Antibody Fv variants against a bacterial 4-oxalocrotonate tautomerase

The Fv covers a patch of bacterial 4-oxalocrotonate tautomerase built from three stretches of chain: an arginine-bearing loop that runs into a helix, an aspartate followed by a helical proline and serine, and a later loop carrying another aspartate. All structures and binding outcomes described here come from computation, and none has been measured.

Target sequence: MPLLNIDMLRGKTPTENKKVLDAIHTAVVEAFEVPERDRYQILNLHDPSEMILLDTGLGFDRSDNQLVIRVTSKKRSEKQKQLFYKRVTERLLDECQIEPRDVMISIVENGDADWSFGYGEAQFLTGKL

Starting Fv: VH: QVQLQESGPGLVKPSETLSLTCTVSGFPVSEADWHWVRQAPGKGLEWLGVIYADRSTKYNTPFTSRLTISVDTSKNQFSLKLSSVTAADTAVYYCARQEYYAELHWGQGTLVTVSS VL: EIVLTQSPDFQSVTPKEKVTITCRASQSIRNYLHWYQQKPDQSPKLLIKHASTLMSGIPSRFSGSGSGTDFTLTINSLEAEDAATYYCQQAFSVPLTFGQGTKLEIK

Predicted structure:
Amino acid sequence: MPLLNIDMLRGKTPTENKKVLDAIHTAVVEAFEVPERDRYQILNLHDPSEMILLDTGLGFDRSDNQLVIRVTSKKRSEKQKQLFYKRVTERLLDECQIEPRDVMISIVENGDADWSFGYGEAQFLTGKL
Amino acid sequence: QVQLQESGPGLVKPSETLSLTCTVSGFPVSEADWHWVRQAPGKGLEWLGVIYADRSTKYNTPFTSRLTISVDTSKNQFSLKLSSVTAADTAVYYCARQEYYAELHWGQGTLVTVSS
Amino acid sequence: EIVLTQSPDFQSVTPKEKVTITCRASQSIRNYLHWYQQKPDQSPKLLIKHASTLMSGIPSRFSGSGSGTDFTLTINSLEAEDAATYYCQQAFSVPLTFGQGTKLEIK
């Protein structure tokens, strides 16, 4: 049940944005082994002044295709996270021509009590999930 | 080839609303971000605002209370309304398509004169 | 608001000479600067995007350089058809802003 915020610069068409969201979701399904219908994505589009990504001294130049994937998820193994980083960058390159140097990912883990999917209920605590 | 054509009345009376339409050919209006820019006679370029593909808008600060930009997908058009006009609003008005990072591709422009 | 200041405001130039137009931003805009050419009674035409990327169909005598706050448009061998007003535009933040323009005339 990962919730994703995807931050990008403005400039792509809605059709191109959809391809980016689809590629990311496919990678989530592959790496985290969730059902395809477990899709929760929020796309946020920015002017360059609102989204500054530097390289932390690692020596990358980022392009106008820079994006950040912020994941909120229940616990995932180190191997699942590493597979996600690999698969999402592969699919973004192949399907969207977004190079790996442009992709930044951060994951925050939470617990069963930290989710309400609707109706004011904690569905992981009630046992409906 | 994407083509942009501005249309609307060339003369508007003070205190009335200036209304312009940009007709888009060769590209879906829903698939891009669209701008209005104006140029007073003999003067420079002044950015008015943008409507994004998601229908959200941003307006230049002096115009936030008077300006509305909207899209009509059935006619493949976007439009500008500027209320309470004065002689200072006399200008050539350009519609423009945004490419990737707000590099602009302009229509032909239409002169609007605000006069009694 | 990011202010763009062009220099010079006006220049009269002999054909085949090199022309340099500058644009200075009030704060860093990295490489989010575009150059437009506007001939009399015409709409602006995009020449150069992202400080240095020449648009398709634009003669190679045009080039752009710079980053941060200081940008330059260069015409290496001026042609008579290059008589126009030139504008820089920043694309770093909304509201989008333009320089005041540089008018080139042929001697």

HC and LC mark the antibody's heavy and light chains, each numbered sequentially and not by an antibody scheme. In the starting model, HC E31 and HC A53 rest on target P14, HC Y52 lies against target R10, and HC K58 forms a salt bridge with target D47 while sitting near R10. HC Y100 and HC Y101 span the target loops that carry R10 and D64. LC Y32 and LC H50 hydrogen-bond to target D64, and LC F92 covers target P48 and S49. This design is the current lead until a variant outranks it, and each variant is made from the current lead and compared with it.

HC E31L, in CDR-H1, is predicted to diminish binding sharply. The glutamate lies on target P14 and hydrogen-bonds to both the backbone and the side chain of target T15. Leucine offers similar bulk but cannot form those bonds. Their loss is a plausible cause, though the variant has no reliable modelled position in which to check it.

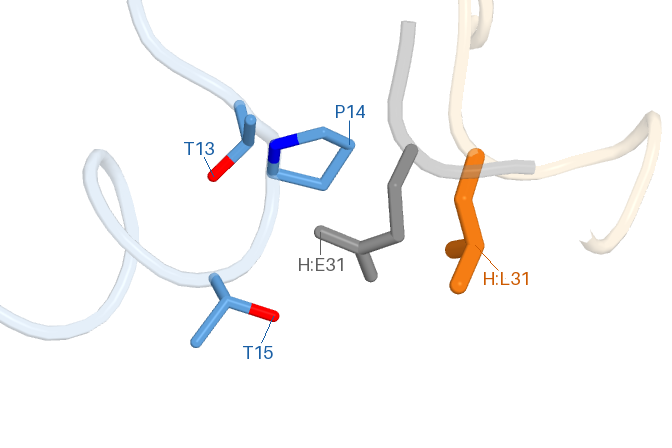
HC E31L beside target T13, P14 and T15, with the old side chain gray, the new one orange and the target's residues blue. The close-ups each come from a single predicted structure, whose polar contacts are dashed; the discussion ignores those that don't recur across predictions.

With HC Y101D, in CDR-H3, predicted binding is greatly reduced. The tyrosine sits against target R10 and D64, and the model cannot settle on a placement for the aspartate variant. The swap removes a broad contact surface and may also put a negative charge near target D64.

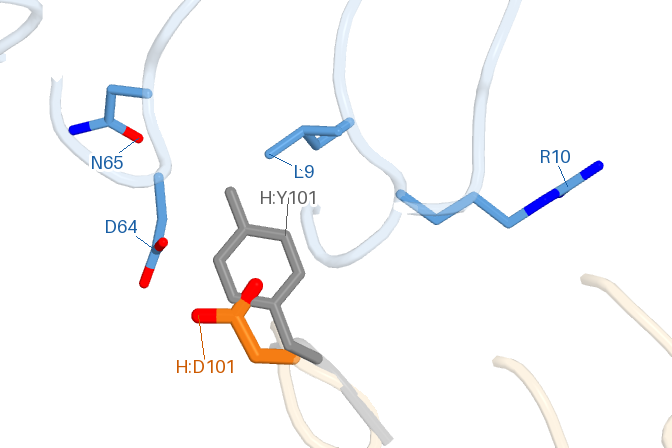
HC Y101D overlaid on the earlier design's pose, with target L9, R10, D64 and N65.

HC E31F is predicted to be very damaging. Aromatic rings often stack well on proline, but phenylalanine has nothing to replace the glutamate's hydrogen bonds to target T15. The modelled complex is too uncertain to show whether the ring reaches target P14 at all.

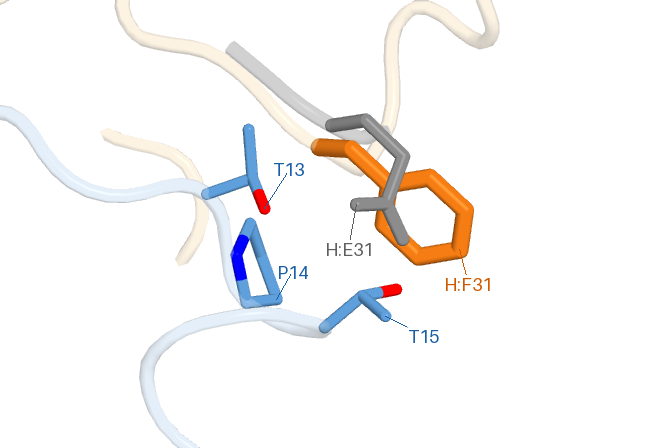
HC E31F laid onto the earlier design's pose near target T13, P14 and T15.

The swap HC E31S is predicted to destabilize the complex severely, and it yields no trustworthy binding geometry. Serine can hydrogen-bond, but it is short and neutral. Polarity alone therefore seems unable to stand in for the glutamate at target P14 and T15.

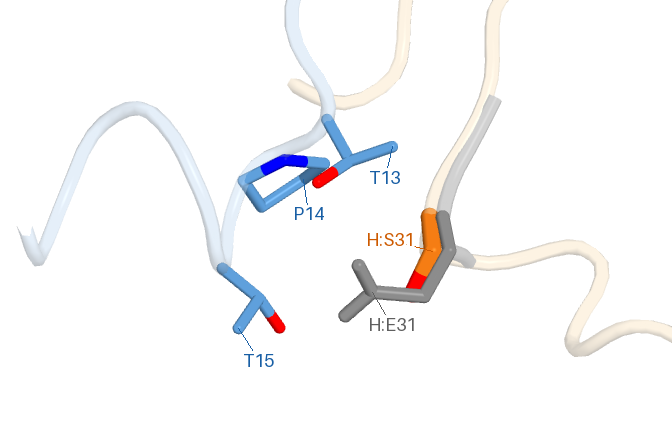
HC E31S superimposed on the earlier design's pose, with target T13, P14 and T15.

For HC Y52D, in CDR-H2, predicted binding is much reduced. The tyrosine lies against target R10, and an aspartate might look like a natural partner for that arginine, yet no dependable arrangement emerges. A likely reading is that R10 is better served by a broad aromatic surface than by a short acid that may not reach it.

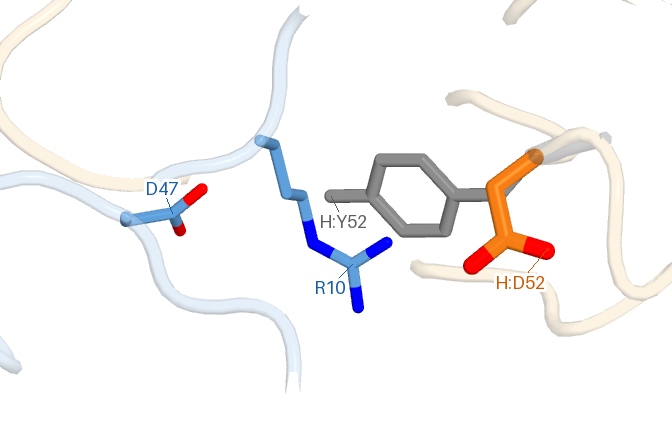
HC Y52D overlaid on the earlier design's pose, with target R10 and D47.

HC E31D is predicted to diminish binding, though less severely than leucine, phenylalanine or serine at this position. Aspartate keeps the charge on a side chain one methylene shorter. Its contacts cannot be assigned with confidence, but the milder loss suggests that the carboxylate matters, and that glutamate's length helps deliver it to target T15.

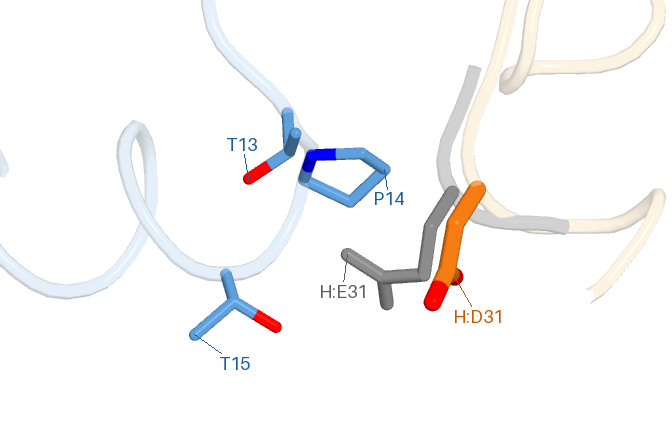
HC E31D next to target T13, P14 and T15.

LC V94Y, in CDR-L3, is predicted to be damaging. Valine only grazes target D47, whereas tyrosine presses against it, and elsewhere HC Y100 loses its packing on target D64. Covering a carboxylate with a large ring, with no new polar bond in return, may cost more than the added contact is worth.

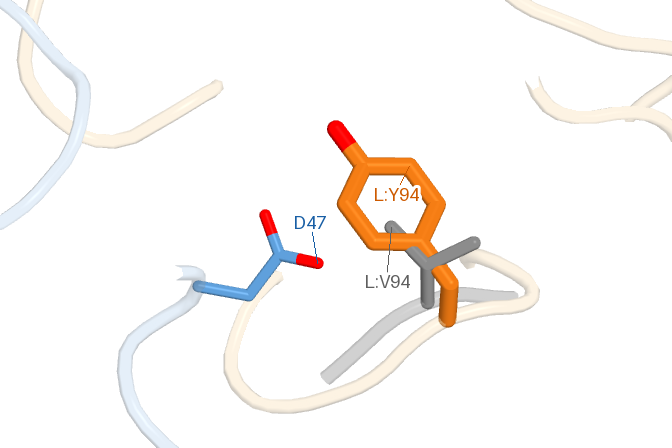
LC V94Y beside target D47.

LC A91V leaves predicted binding essentially unchanged. Alanine and valine both make only marginal contact with target P48. A hydrogen bond appears between HC Y101 and the backbone of target N65, but it brings no evident benefit, and the swap is not carried forward.

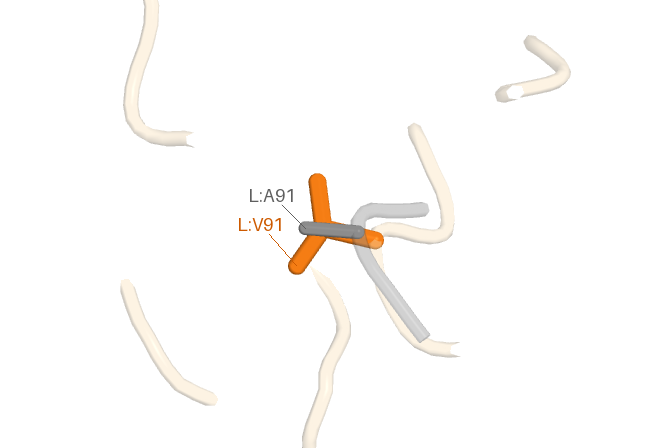
LC A91V, with no target residue close enough to be drawn.

With HC E31I, predicted binding is reduced by a wide margin, and the Fv's position on the target becomes uncertain. Like leucine, isoleucine has no side-chain group that can bond to target T15. The result reinforces the inference that a nonpolar surface near target P14 cannot replace the carboxylate.

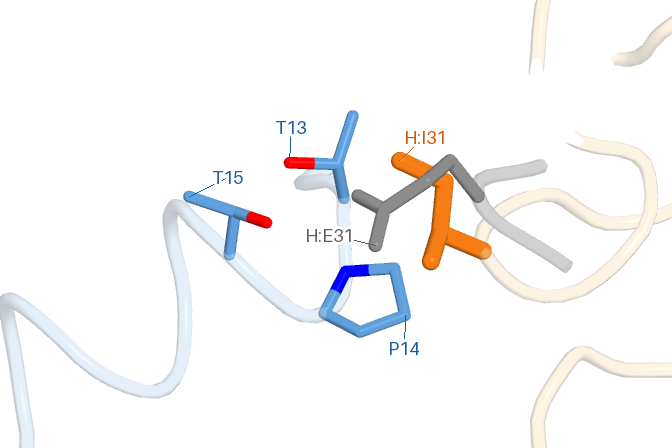
HC E31I laid onto the earlier design's pose, with target T13, P14 and T15.

LC V94R is predicted to boost binding, and this variant becomes the current lead. Where valine hardly reaches target D47, arginine lies against it and forms a salt bridge. HC Y100 loses its packing on target D64, just as it does with LC V94Y, so that loss does not distinguish the two outcomes. Giving D47 a polar partner is the more likely difference.

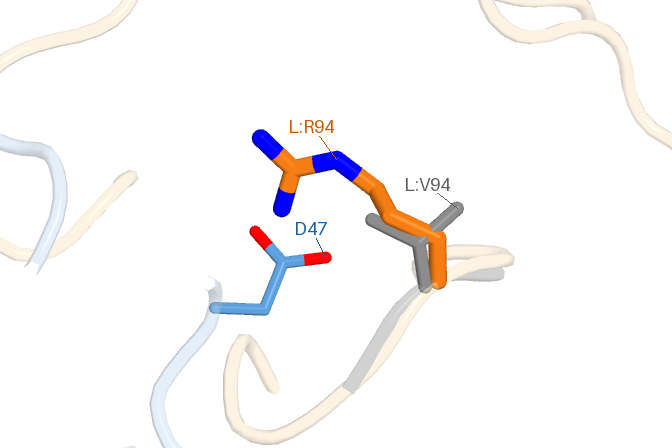
LC V94R beside target D47.

LC S93T is predicted to be tolerated, with no appreciable gain or loss. Serine makes only glancing contact with target S49, and threonine forms a hydrogen bond to it. A bond like this may do little more than replace one that each partner would otherwise make with water. The current lead keeps its serine.

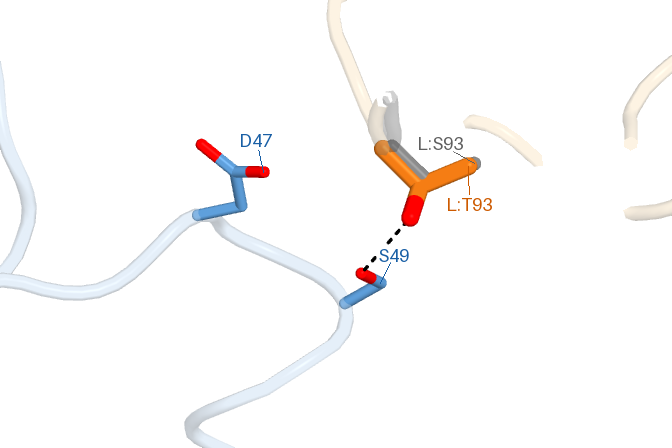
LC S93T near target D47 and S49.

The combination HC Y100G + HC Y101I + LC F92Y is predicted to stabilize the complex, and all three swaps join LC R94 in the current lead. Before the change, HC Y100 rests on target G11 and hydrogen-bonds to target N65. Glycine gives up those interactions and only brushes target R10 and G11. HC Y101, which in the preceding lead packs only on target D64, becomes an isoleucine that fits against target L9, P48 and D64.

LC Y92 keeps the phenylalanine's packing on target P48 and S49 and its backbone hydrogen bonding with S49, while LC R94 gains a backbone hydrogen bond to target D47. The isoleucine's nonpolar contacts are an appealing explanation, and glycine may let the loop adjust around them. Because the swaps arrive together, however, this variant cannot assign the gain to any one of them.

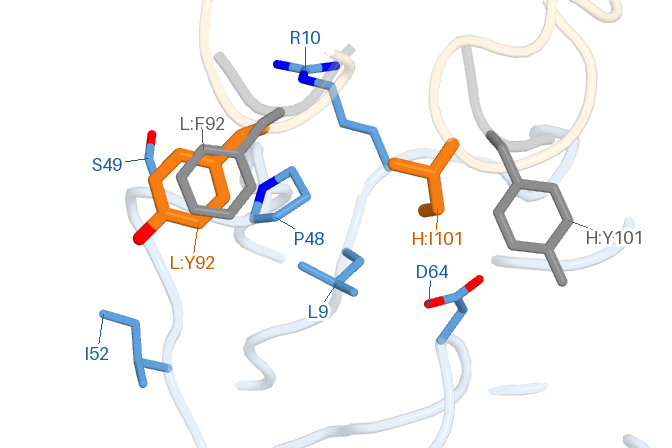
LC F92Y and HC Y101I among target L9, R10, P48, S49, I52 and D64.

With LC Y92E, predicted binding is reduced. Glutamate retains contact with target S49 and the hydrogen bond between their backbones, but it loses a second bond to S49 and the tyrosine's packing on target P48. LC R94 also loses its backbone bond to target D47, and HC E103 comes close to the like charge of target D64. New salt bridges from HC K58 to target D47 and E50 do not make up the difference. The ring against P48 appears to matter, and an extra acid probably suits this acidic part of the target poorly.

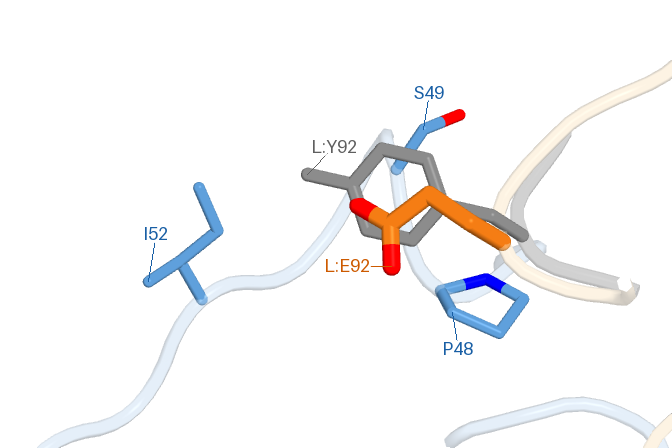
LC Y92E beside target P48, S49 and I52.

HC F27N + HC E31K + LC A91M is predicted to destabilize the complex severely. HC F27 only skims target T13, and asparagine has no consistent contact with the target. Lysine at HC 31 still hydrogen-bonds to target T15, and methionine at LC 91 remains at the fringe of target P48. Elsewhere, HC I101 loses its contact with target L9, and LC R94 loses its backbone bond to target D47. The charge reversal is a natural suspect, given the other swaps at HC 31, but its effect cannot be separated from those of its two companions.

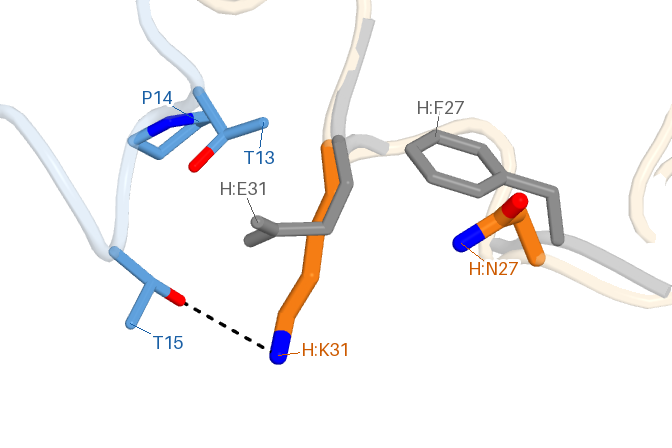
HC E31K and HC F27N near target T13, P14 and T15.

For LC R94N, predicted binding is about unchanged, and the current lead stays as it is. In that lead, arginine lies against target D47, bonds to it through the backbone and forms salt bridges with target D47 and E50, but it also sits near the positive charge of target R10. Asparagine simply hydrogen-bonds to D47. Relief from repulsion may offset the lost salt bridges, which would explain why a neutral partner does about as well.

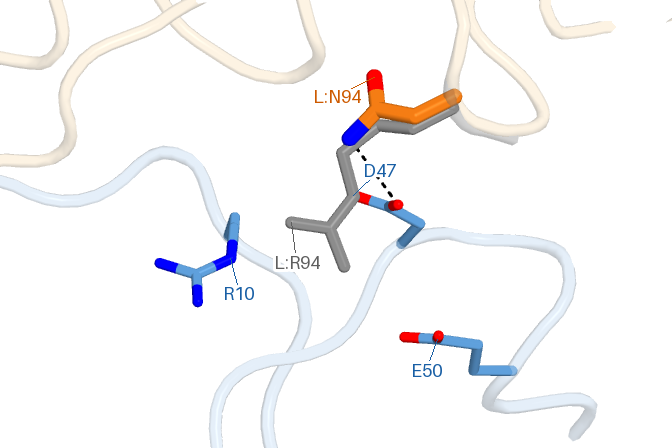
LC R94N with target R10, D47 and E50.

LC R94K is predicted to be advantageous, and lysine replaces arginine in the current lead. It keeps the packing and the salt bridge with target D47, gives up the backbone bond and the bridge to target E50, and is no longer close to target R10. Across the interface, HC E31 regains its contact with target P14. Lysine's smaller charged group seems to satisfy D47 without the repulsion that arginine incurs.

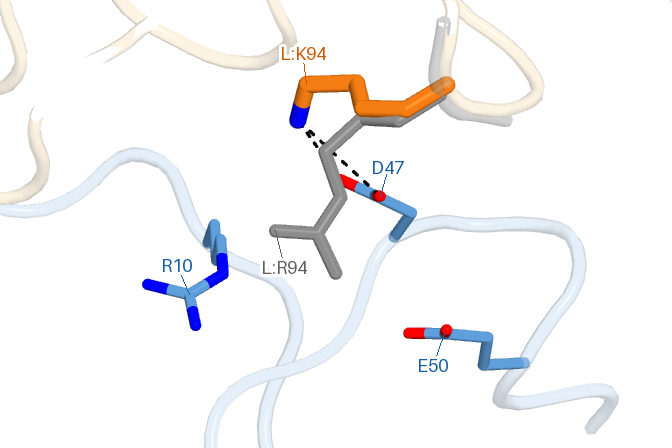
LC R94K alongside target R10, D47 and E50.

HC I101Y, which restores the starting residue, is predicted to diminish binding. Isoleucine fits against target L9, P48 and D64. Tyrosine keeps L9 and D64, adds target R10 and G11 and hydrogen-bonds to the backbone of D64, but it leaves P48. Packing on D64 also shifts from LC H50 to LC Y32. This single swap supports isoleucine in its own right, at least with glycine at HC 100, and suggests that a compact nonpolar link between L9 and P48 is worth more than the ring's wider reach.

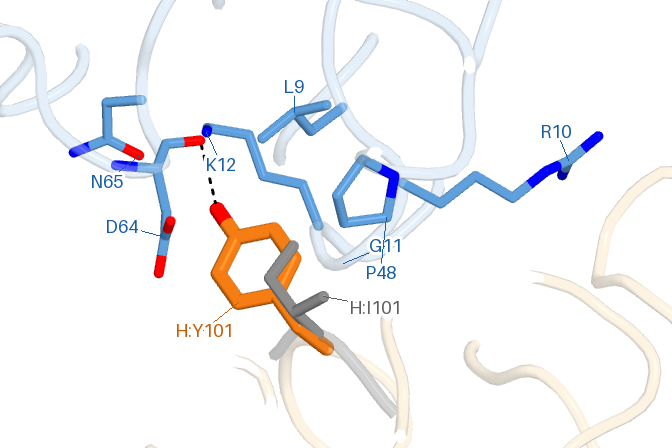
HC I101Y among target L9, R10, G11, K12, P48, D64 and N65.

The best design overall is the LC R94K variant, which differs from the start by HC Y100G + HC Y101I + LC F92Y + LC V94K. Its predicted binding is greatly improved over the starting Fv, and its interface is modelled with confidence.

Final Fv: VH: QVQLQESGPGLVKPSETLSLTCTVSGFPVSEADWHWVRQAPGKGLEWLGVIYADRSTKYNTPFTSRLTISVDTSKNQFSLKLSSVTAADTAVYYCARQEGIAELHWGQGTLVTVSS VL: EIVLTQSPDFQSVTPKEKVTITCRASQSIRNYLHWYQQKPDQSPKLLIKHASTLMSGIPSRFSGSGSGTDFTLTINSLEAEDAATYYCQQAYSKPLTFGQGTKLEIK

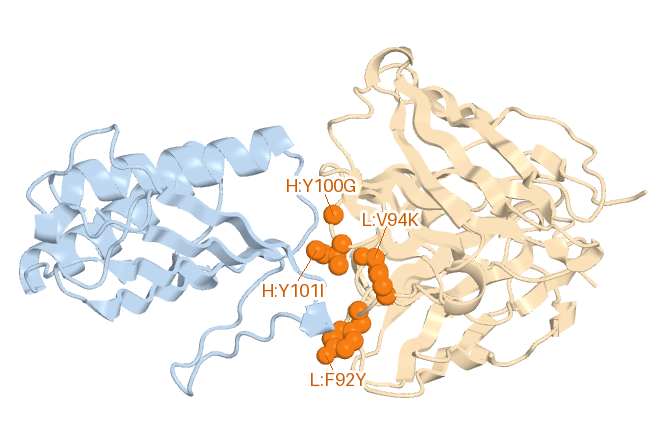
The whole final complex, with the target pale blue, the Fv pale orange and the side chains that differ from the start shown as orange spheres.

On the heavy chain, the predictions favor glutamate at HC 31, where it rests on target P14 alongside HC A53 and hydrogen-bonds to target T15. Nonpolar residues and serine fare far worse there, and even aspartate falls short. They also favor tyrosine at HC 52 against target R10, and a branched nonpolar side chain at HC 101 that touches target L9, P48 and D64. Aspartate is strongly disfavored at both positions. Glycine at HC 100 is compatible with this arrangement, though its own contribution is not isolated.

On the light chain, the predictions favor an aromatic ring at LC 92 over target P48 and S49, with its backbone bonded to S49, and they disfavor glutamate there. LC 94 does best with a polar partner for target D47 that stays clear of target R10: lysine ranks above arginine, asparagine is about level with arginine, and tyrosine is one to avoid. LC Y32 and LC H50 hydrogen-bond to target D64 in both the starting and final models, although neither is varied. Conservative swaps at LC 91 and LC 93 bring no predicted gain, even when they add a hydrogen bond.